Student: The target is a DUF4286 domain-containing protein from Marinilabiliaceae.

Target sequence: MFVFNTTFVIQASKFQQWEQWLNNTYKPLTKNMIPMCDIGTYEVMTSENKDERTVSVQCKVSTPSDLETIHKQSPMVLGQMSSEFGQDVLYFSTILKSL

Starting minibinder sequence: GNVDRKRLEELFAALFNAKTPKEEEKILEEILEIAEESDDAEEIAKIGLDVAENDPEKKKYYAGLYEQVKGAKDKKAVLVNFLKVAIIVAEILQ

Computed backbone of the complex, before any changes:
Amino acid sequence: MFVFNTTFVIQASKFQQWEQWLNNTYKPLTKNMIPMCDIGTYEVMTSENKDERTVSVQCKVSTPSDLETIHKQSPMVLGQMSSEFGQDVLYFSTILKSL
Amino acid sequence: GNVDRKRLEELFAALFNAKTPKEEEKILEEILEIAEESDDAEEIAKIGLDVAENDPEKKKYYAGLYEQVKGAKDKKAVLVNFLKVAIIVAEILQ
């Protein structure tokens, strides 16, 4: 099992708009490409920085082919996000493999 | 910019013509090395888009990458992360 994880750091004033993008664009597009993927969304809890919120979005897939599919769509989806939010949303992707 | 444009054009063209994940990995590693040593990640992404201009599918992909890098606070970090993920995916596909 593989996880395509993207960690987003979102300016708090933009969080509602970003969450709308996540739910209305990112998740539906990913599910349309890979109907069997399991998308987990987790806020990273912190006691310090109230100006930013950090969210891990984990797309869980069973095959290397599905992982490649997410990766190949990622530039278009994250490019559109970057055009909308600019520097108010930072992000970093990592690949996880089950042990 | 300050990057070796001719070399990057050759690398992106080779990447677009690669037949196997192993070939893709080797080419991506060379592009990554250049990106890590560069001060101009935006130009590197632009070169990839320029090489892709005549292939509609690759153009969409590299336009997306260019938009990510262009809009980024840390352009190098975004480009390097993209390349590292691409390499890991190519390794997994082998």

All structures and binding changes here are computed predictions, not measurements.

What does Lys73→Thr + Val89→Tyr do to the binder?

Tutor: Predicted affinity decreases sharply. In the starting binder, loop residue Lys73 rests against target Gln87 and Leu90, while Val89, on helix 5, meets target Glu68 and His71. The variant cannot be placed reliably, so its contacts are unknown. Tyrosine may be too bulky here.

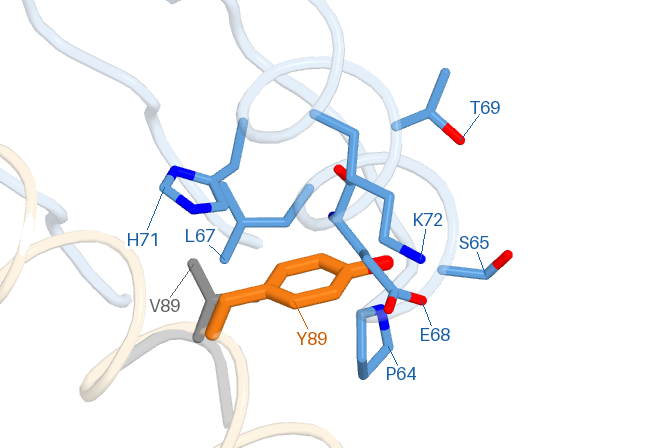
Val89→Tyr is overlaid on the starting pose near target Glu68 and His71, with the old side chain gray, the new one orange and target residues blue. These views use one predicted model apiece and draw its polar contacts as dashes; the text follows the consensus of the predictions, so the two can differ.

Student: What about Glu67→Asn + Gln68→Thr, on helix 4?

Tutor: Predicted binding is weaker. Binder Glu67 lies against target Gly79, which asparagine only grazes. Threonine keeps Gln68's hydrogen bond to target Tyr91 and adds one to the Gly79 backbone, but loses target Leu78. The shorter side chains seem to sacrifice useful packing.

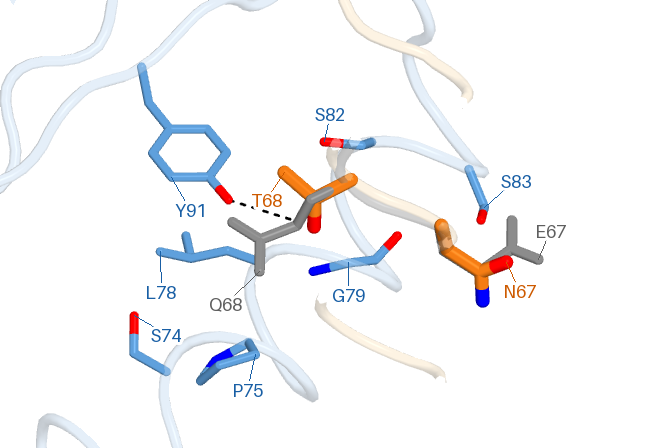
Glu67→Asn + Gln68→Thr is shown with target Leu78, Gly79 and Tyr91.

Student: And Tyr61→His + Lys73→Gly?

Tutor: Predicted affinity decreases. On helix 4, histidine stays against target Lys72 and Pro75, trading tyrosine's hydrogen bond to target His71 for one to the Lys72 backbone. Glycine gives up most of the loop's contact with target Gln87 and Leu90. Either mutation could be responsible.

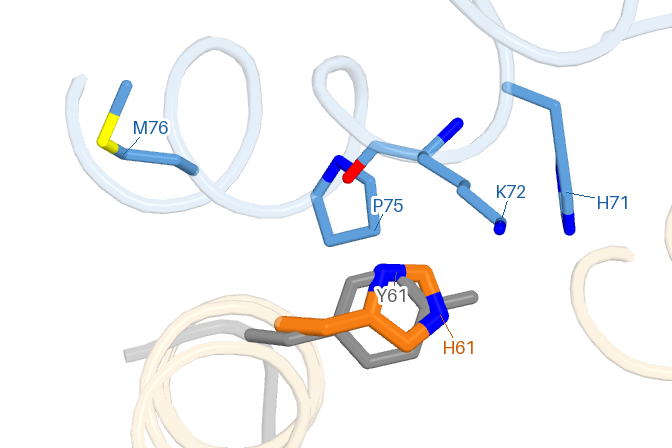
Tyr61→His appears beside target His71, Lys72 and Pro75.

Student: How does Gly71→Ala + Asn81→His fare?

Tutor: It weakens predicted binding. Alanine, on helix 4, gains contact with target Ser82. On helix 5, histidine preserves Asn81's hydrogen bond to the target Ser93 backbone but loses Phe92, and binder Val85 separates from target Phe4 and Ser93. The ring may fit these strands less well.

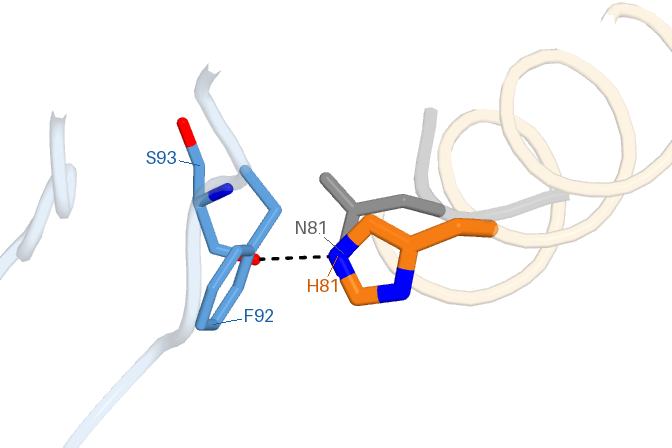
Asn81→His is drawn with target Phe92 and Ser93.

Student: What happens with Pro21→Ser + Leu93→Ile?

Tutor: Predicted affinity is about the same, so the start remains the working design. Binder position 21, on helix 2, has no consistent target contact with either residue. On helix 5, isoleucine covers target Pro64 and Glu68 as leucine does, consistent with their similar size and nonpolar character.

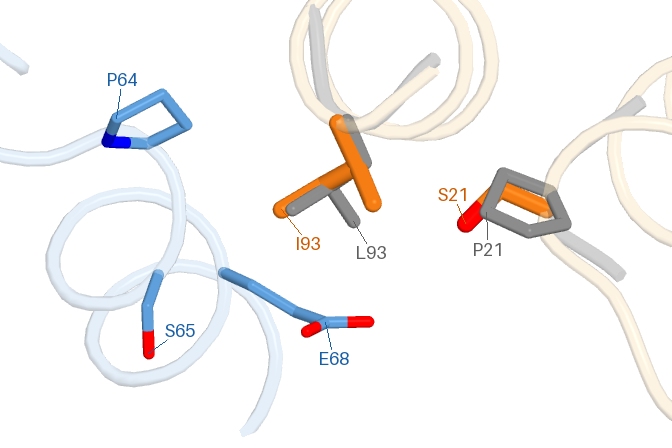
The view of Pro21→Ser + Leu93→Ile includes target Pro64 and Glu68.

Student: And Val89→Thr + Leu93→Ala?

Tutor: Predicted binding is much weaker. The original side chains together cover target Pro64, Glu68 and His71, but the variant has no dependable pose to compare. Making one polar and trimming the other plausibly removes too much nonpolar surface from helix 5.

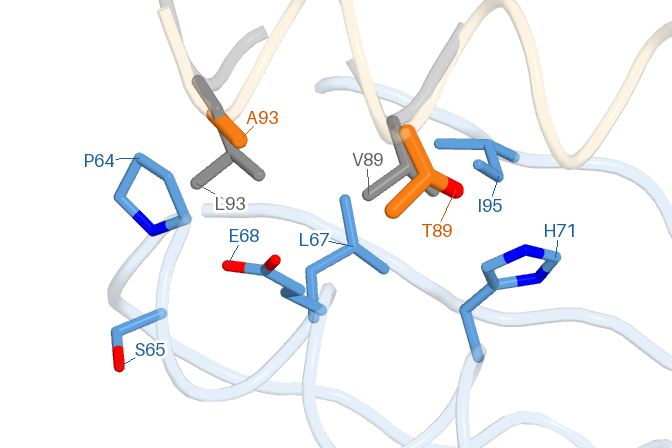
Val89→Thr + Leu93→Ala is shown with target Pro64, Glu68 and His71.

Student: What does Ile92→Val + Leu93→Val do?

Tutor: Predicted affinity increases, and this becomes the working design. On helix 5, Val92 retains isoleucine's contacts with target Phe2, Pro64 and Leu67, and Val93 retains leucine's with target Pro64 and Glu68. Smaller nonpolar groups may fit more comfortably, but the unchanged contacts do not explain the gain.

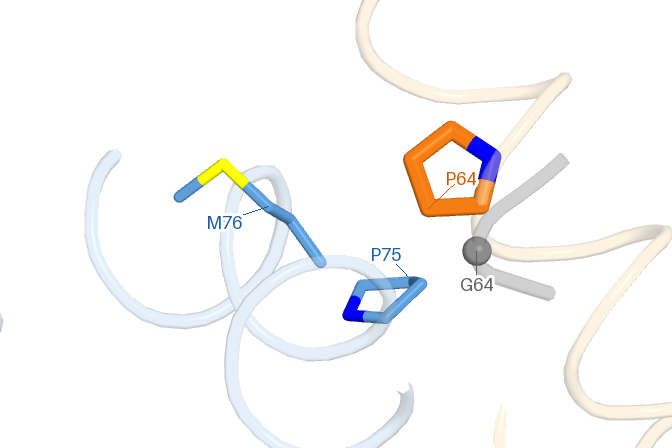
Gly64→Pro is drawn beside target Pro75 and Met76.

Student: Stepping back to the design that precedes that valine pair, how does Gly64→Pro + Asn81→Ser compare with the start?

Tutor: There is a large decrease in predicted affinity, and neither mutation is carried forward. Binder Gly64 only skims target Pro75, Met76 and Gly79. Proline presses against the first two but may distort helix 4: binder Tyr61, Glu67 and Gln68 lose target Pro75, Gly79 and Leu78, respectively. Serine also forfeits Asn81's hydrogen bond to target Ser93 and contact with Phe92. The subsequent valine pair, by contrast, preserves its contacts and is the basis for what follows.

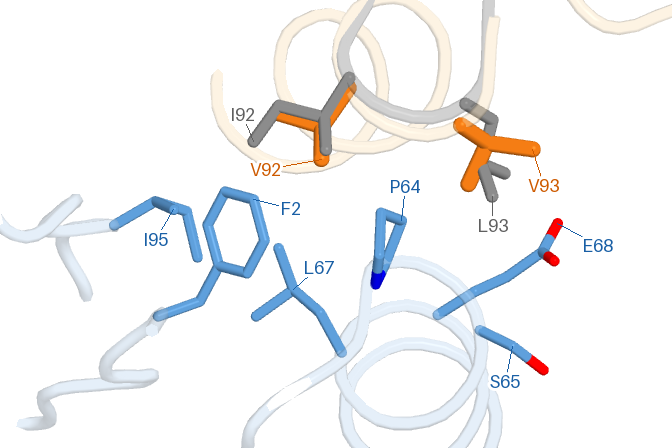
Ile92→Val + Leu93→Val appears with target Phe2, Pro64, Leu67 and Glu68.

Student: With both valines in place, what about Ala86→His + Val93→Gln?

Tutor: Predicted binding becomes far weaker. On helix 5, histidine meets target His71, which alanine hardly reaches, and glutamine adds a hydrogen bond to the target Pro64 backbone. However, binder Lys60 and Glu67 lose target Met76 and Gly79. Larger residues on one helix may displace the other.

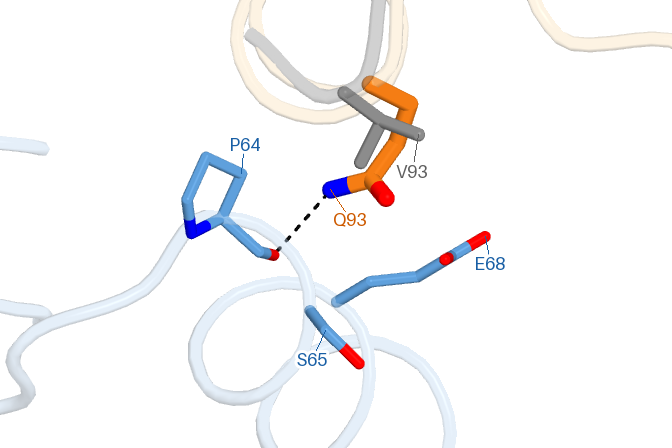
Val93→Gln is shown near target Pro64 and Glu68.

Student: How about Tyr61→Phe + Gln68→Met?

Tutor: Predicted binding is stronger, and both mutations join the working design. Phenylalanine keeps target Lys72 and Pro75 while giving up the hydrogen bond to His71. Methionine loses the hydrogen bond to target Tyr91 but still lies against that ring and Leu78, and now reaches Pro75. Binder Val89 also gains target Leu67. Nonpolar packing appears to suit this patch, though neither mutation can take the credit alone.

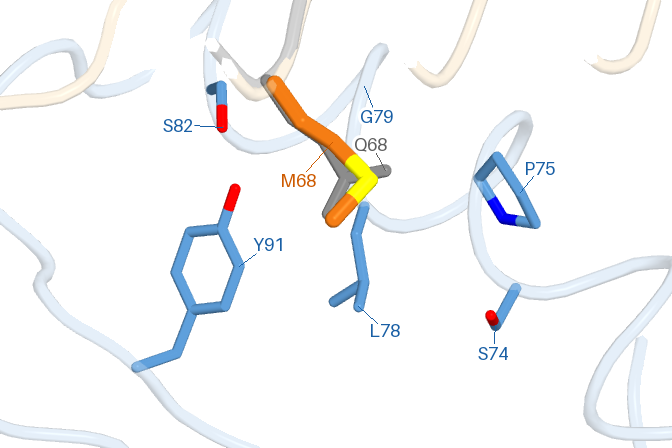
Gln68→Met is drawn with target Pro75, Leu78 and Tyr91.

Student: And Lys60→Val + Lys73→Leu?

Tutor: Predicted affinity is essentially unchanged, and neither is kept. Valine, on helix 4, still touches target Met76, and leucine still meets target Gln87 and Leu90. These contacts may depend more on the lysines' hydrocarbon portions than on their charges.

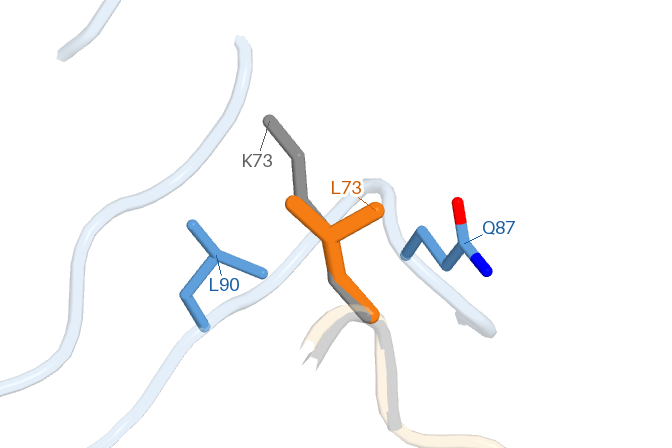
Lys73→Leu appears beside target Gln87 and Leu90.

Student: What comes of Lys60→Tyr + Gly64→Phe?

Tutor: Predicted affinity decreases steeply. Phenylalanine settles against target Pro75 and Met76, but tyrosine loses lysine's contact with Met76. Binder Glu67, Met68 and Val92 also part from target Gly79, Leu78 and Leu67. A ring in glycine's place may hold the surfaces apart.

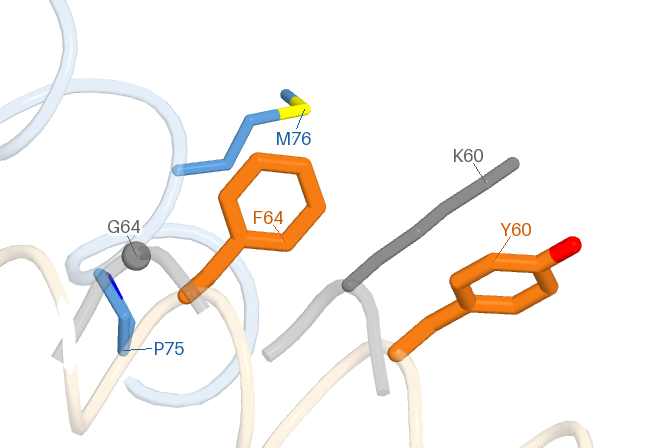
Lys60→Tyr + Gly64→Phe is shown with target Pro75 and Met76.

Student: What about Gly64→Met + Val89→Tyr?

Tutor: This design has much weaker predicted binding. Methionine contacts target Met76, while tyrosine reaches target Pro64 and hydrogen-bonds to Glu68 but loses valine's contact with His71. Binder Lys60 and Glu67 lose target Met76 and Gly79. Added bulk at either position could disturb the wider fit.

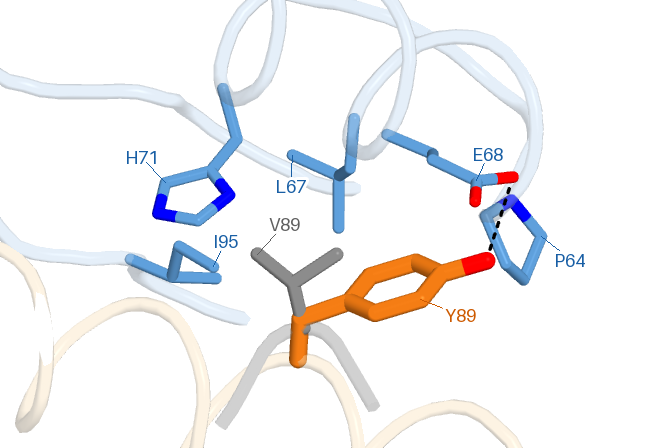
Val89→Tyr is drawn among target Pro64, Leu67, Glu68 and His71.

Student: How does Leu65→Ile + Met68→Gln compare?

Tutor: Predicted affinity decreases greatly. On helix 4, isoleucine meets target Pro75 more fully than leucine does. Glutamine hydrogen-bonds to target Tyr91 and the Pro75 backbone, but lacks methionine's packing against that proline. Binder Phe82 and Val89 also lose target Pro75 and Leu67. This fits a nonpolar preference at binder position 68, although isoleucine may contribute to the loss.

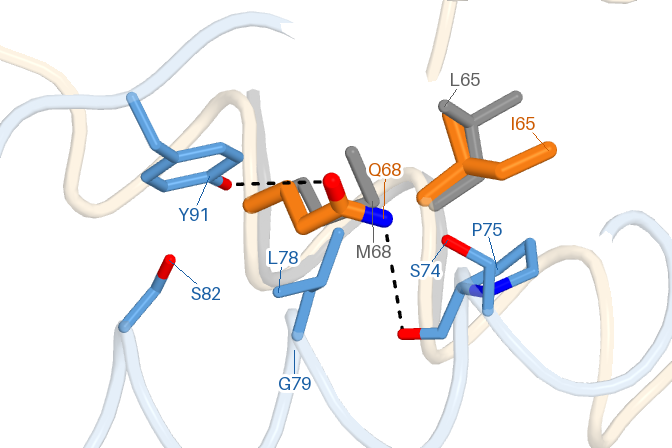
Leu65→Ile + Met68→Gln appears with target Pro75, Leu78 and Tyr91.

Student: And Gly64→Leu + Val93→Asn?

Tutor: The pair weakens predicted binding. Asparagine hydrogen-bonds to the target Pro64 backbone but loses valine's contact with Glu68. Leucine leans on target Pro75 and Met76, while binder Lys60, Glu67 and Met68 lose target Met76, Gly79 and Leu78, again suggesting crowding around binder position 64.

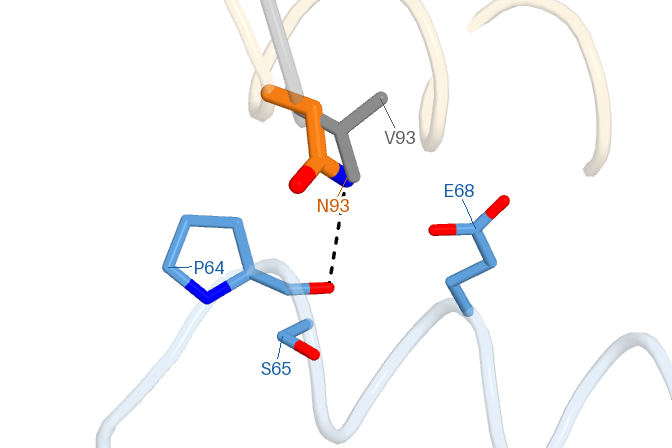
Val93→Asn is shown beside target Pro64 and Glu68.

Student: What happens with Leu65→Gln + Val92→Ala?

Tutor: Predicted binding holds roughly steady, and the working design stays as it is. Binder position 65 only brushes target Pro75 either way. Alanine loses target Phe2 and scarcely reaches Pro64 and Leu67, while binder Ala86 gains target His71. That gain may compensate, or position 92 may simply be tolerant.

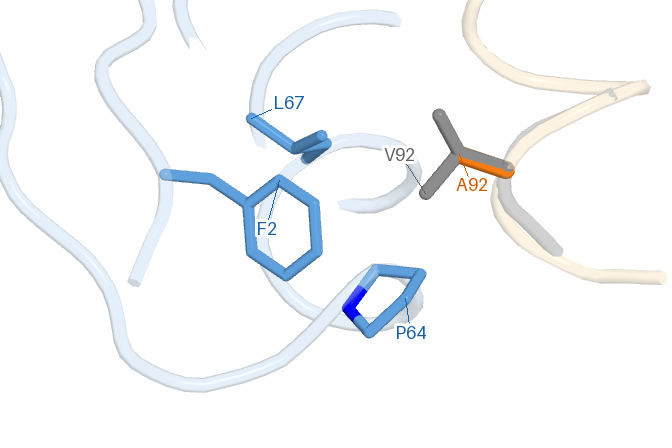
Val92→Ala is drawn with target Phe2, Pro64 and Leu67.

Student: How about Phe61→Leu + Gly64→Ser?

Tutor: Predicted binding is far weaker. Leucine keeps phenylalanine's contacts with target Lys72 and Pro75, and serine meets target Pro75 and Met76. Once more, binder Lys60, Glu67 and Met68 lose target Met76, Gly79 and Leu78. Even a small side chain may crowd position 64, though removing the aromatic ring could matter too.

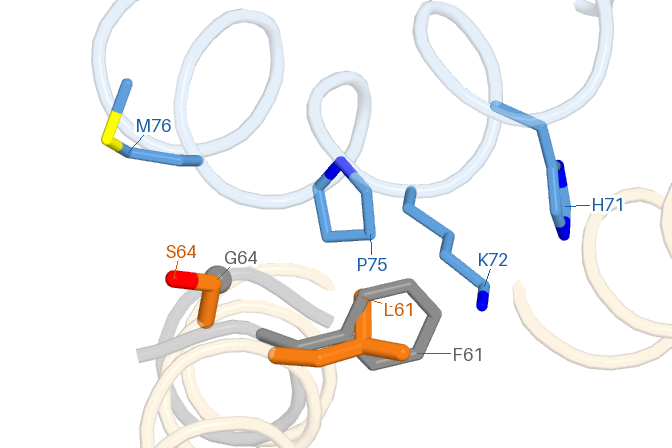
Phe61→Leu + Gly64→Ser appears near target Lys72, Pro75 and Met76.

Student: And Gly71→Asn + Phe82→Gln?

Tutor: Predicted affinity increases, and both are carried forward. Binder Gly71 only grazes target Gly86 and Gln87, whereas asparagine rests against target Ser82 and hydrogen-bonds to it. The binder Glu67 backbone bonds to that serine too. On helix 5, glutamine gives up Phe82's packing against target His71 and Pro75, but binder Phe61 now reaches His71. The new contacts plausibly outweigh that loss, though the mutations' separate effects are unknown.

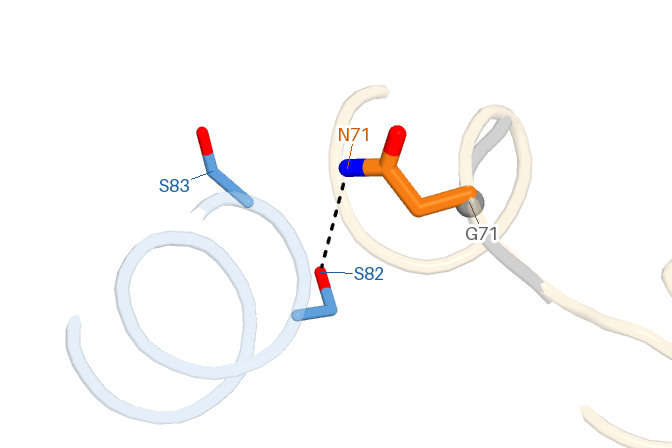
Gly71→Asn is shown with target Ser82 and Ser83.

Student: Which design is best overall?

Tutor: The one carrying Tyr61→Phe + Gln68→Met + Gly71→Asn + Phe82→Gln + Ile92→Val + Leu93→Val. Its predicted binding is much stronger than the start's, and its interface is modelled with confidence.

Its sequence is: GNVDRKRLEELFAALFNAKTPKEEEKILEEILEIAEESDDAEEIAKIGLDVAENDPEKKKFYAGLYEMVKNAKDKKAVLVNQLKVAIIVAEVVQ

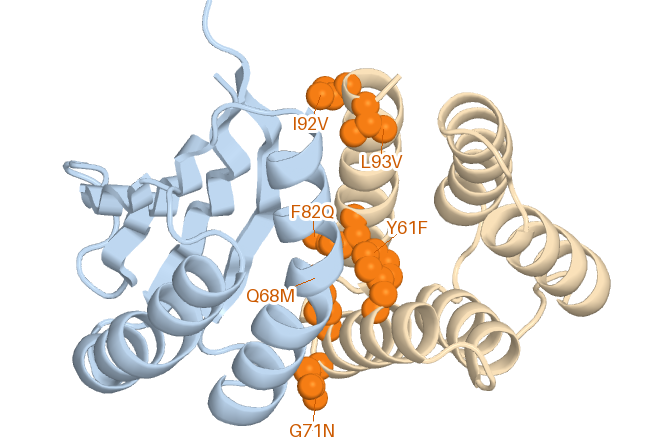
The whole complex shows the target in pale blue and the binder in pale orange, with side chains that differ from the start as orange spheres.

Student: So what does this target want from a binder?

Tutor: The predictions favor a close, largely nonpolar fit along binder helices 4 and 5. On helix 4, that means Phe61 against target His71, Lys72 and Pro75, flexible Met68 against target Pro75, Leu78 and Tyr91, and polar Asn71 at target Ser82, with binder Glu67 lying over target Gly79.

On helix 5, they favor Asn81 bonding to the target Ser93 backbone, Val85 and Ile88 covering the target strands around Ile95, and compact nonpolar residues at 89, 92 and 93 along the target helix from Pro64 to His71. Binder positions 60, 73 and 92 tolerate some substitutions.

They argue against replacing binder Gly64: every such design has weaker predicted binding and loses the contact between binder Glu67 and target Gly79, although each carries a second mutation. With the same caveat, they disfavor tyrosine or threonine at binder position 89, alanine or polar amides at 93, and new hydrogen bonds that come at the expense of surrounding packing.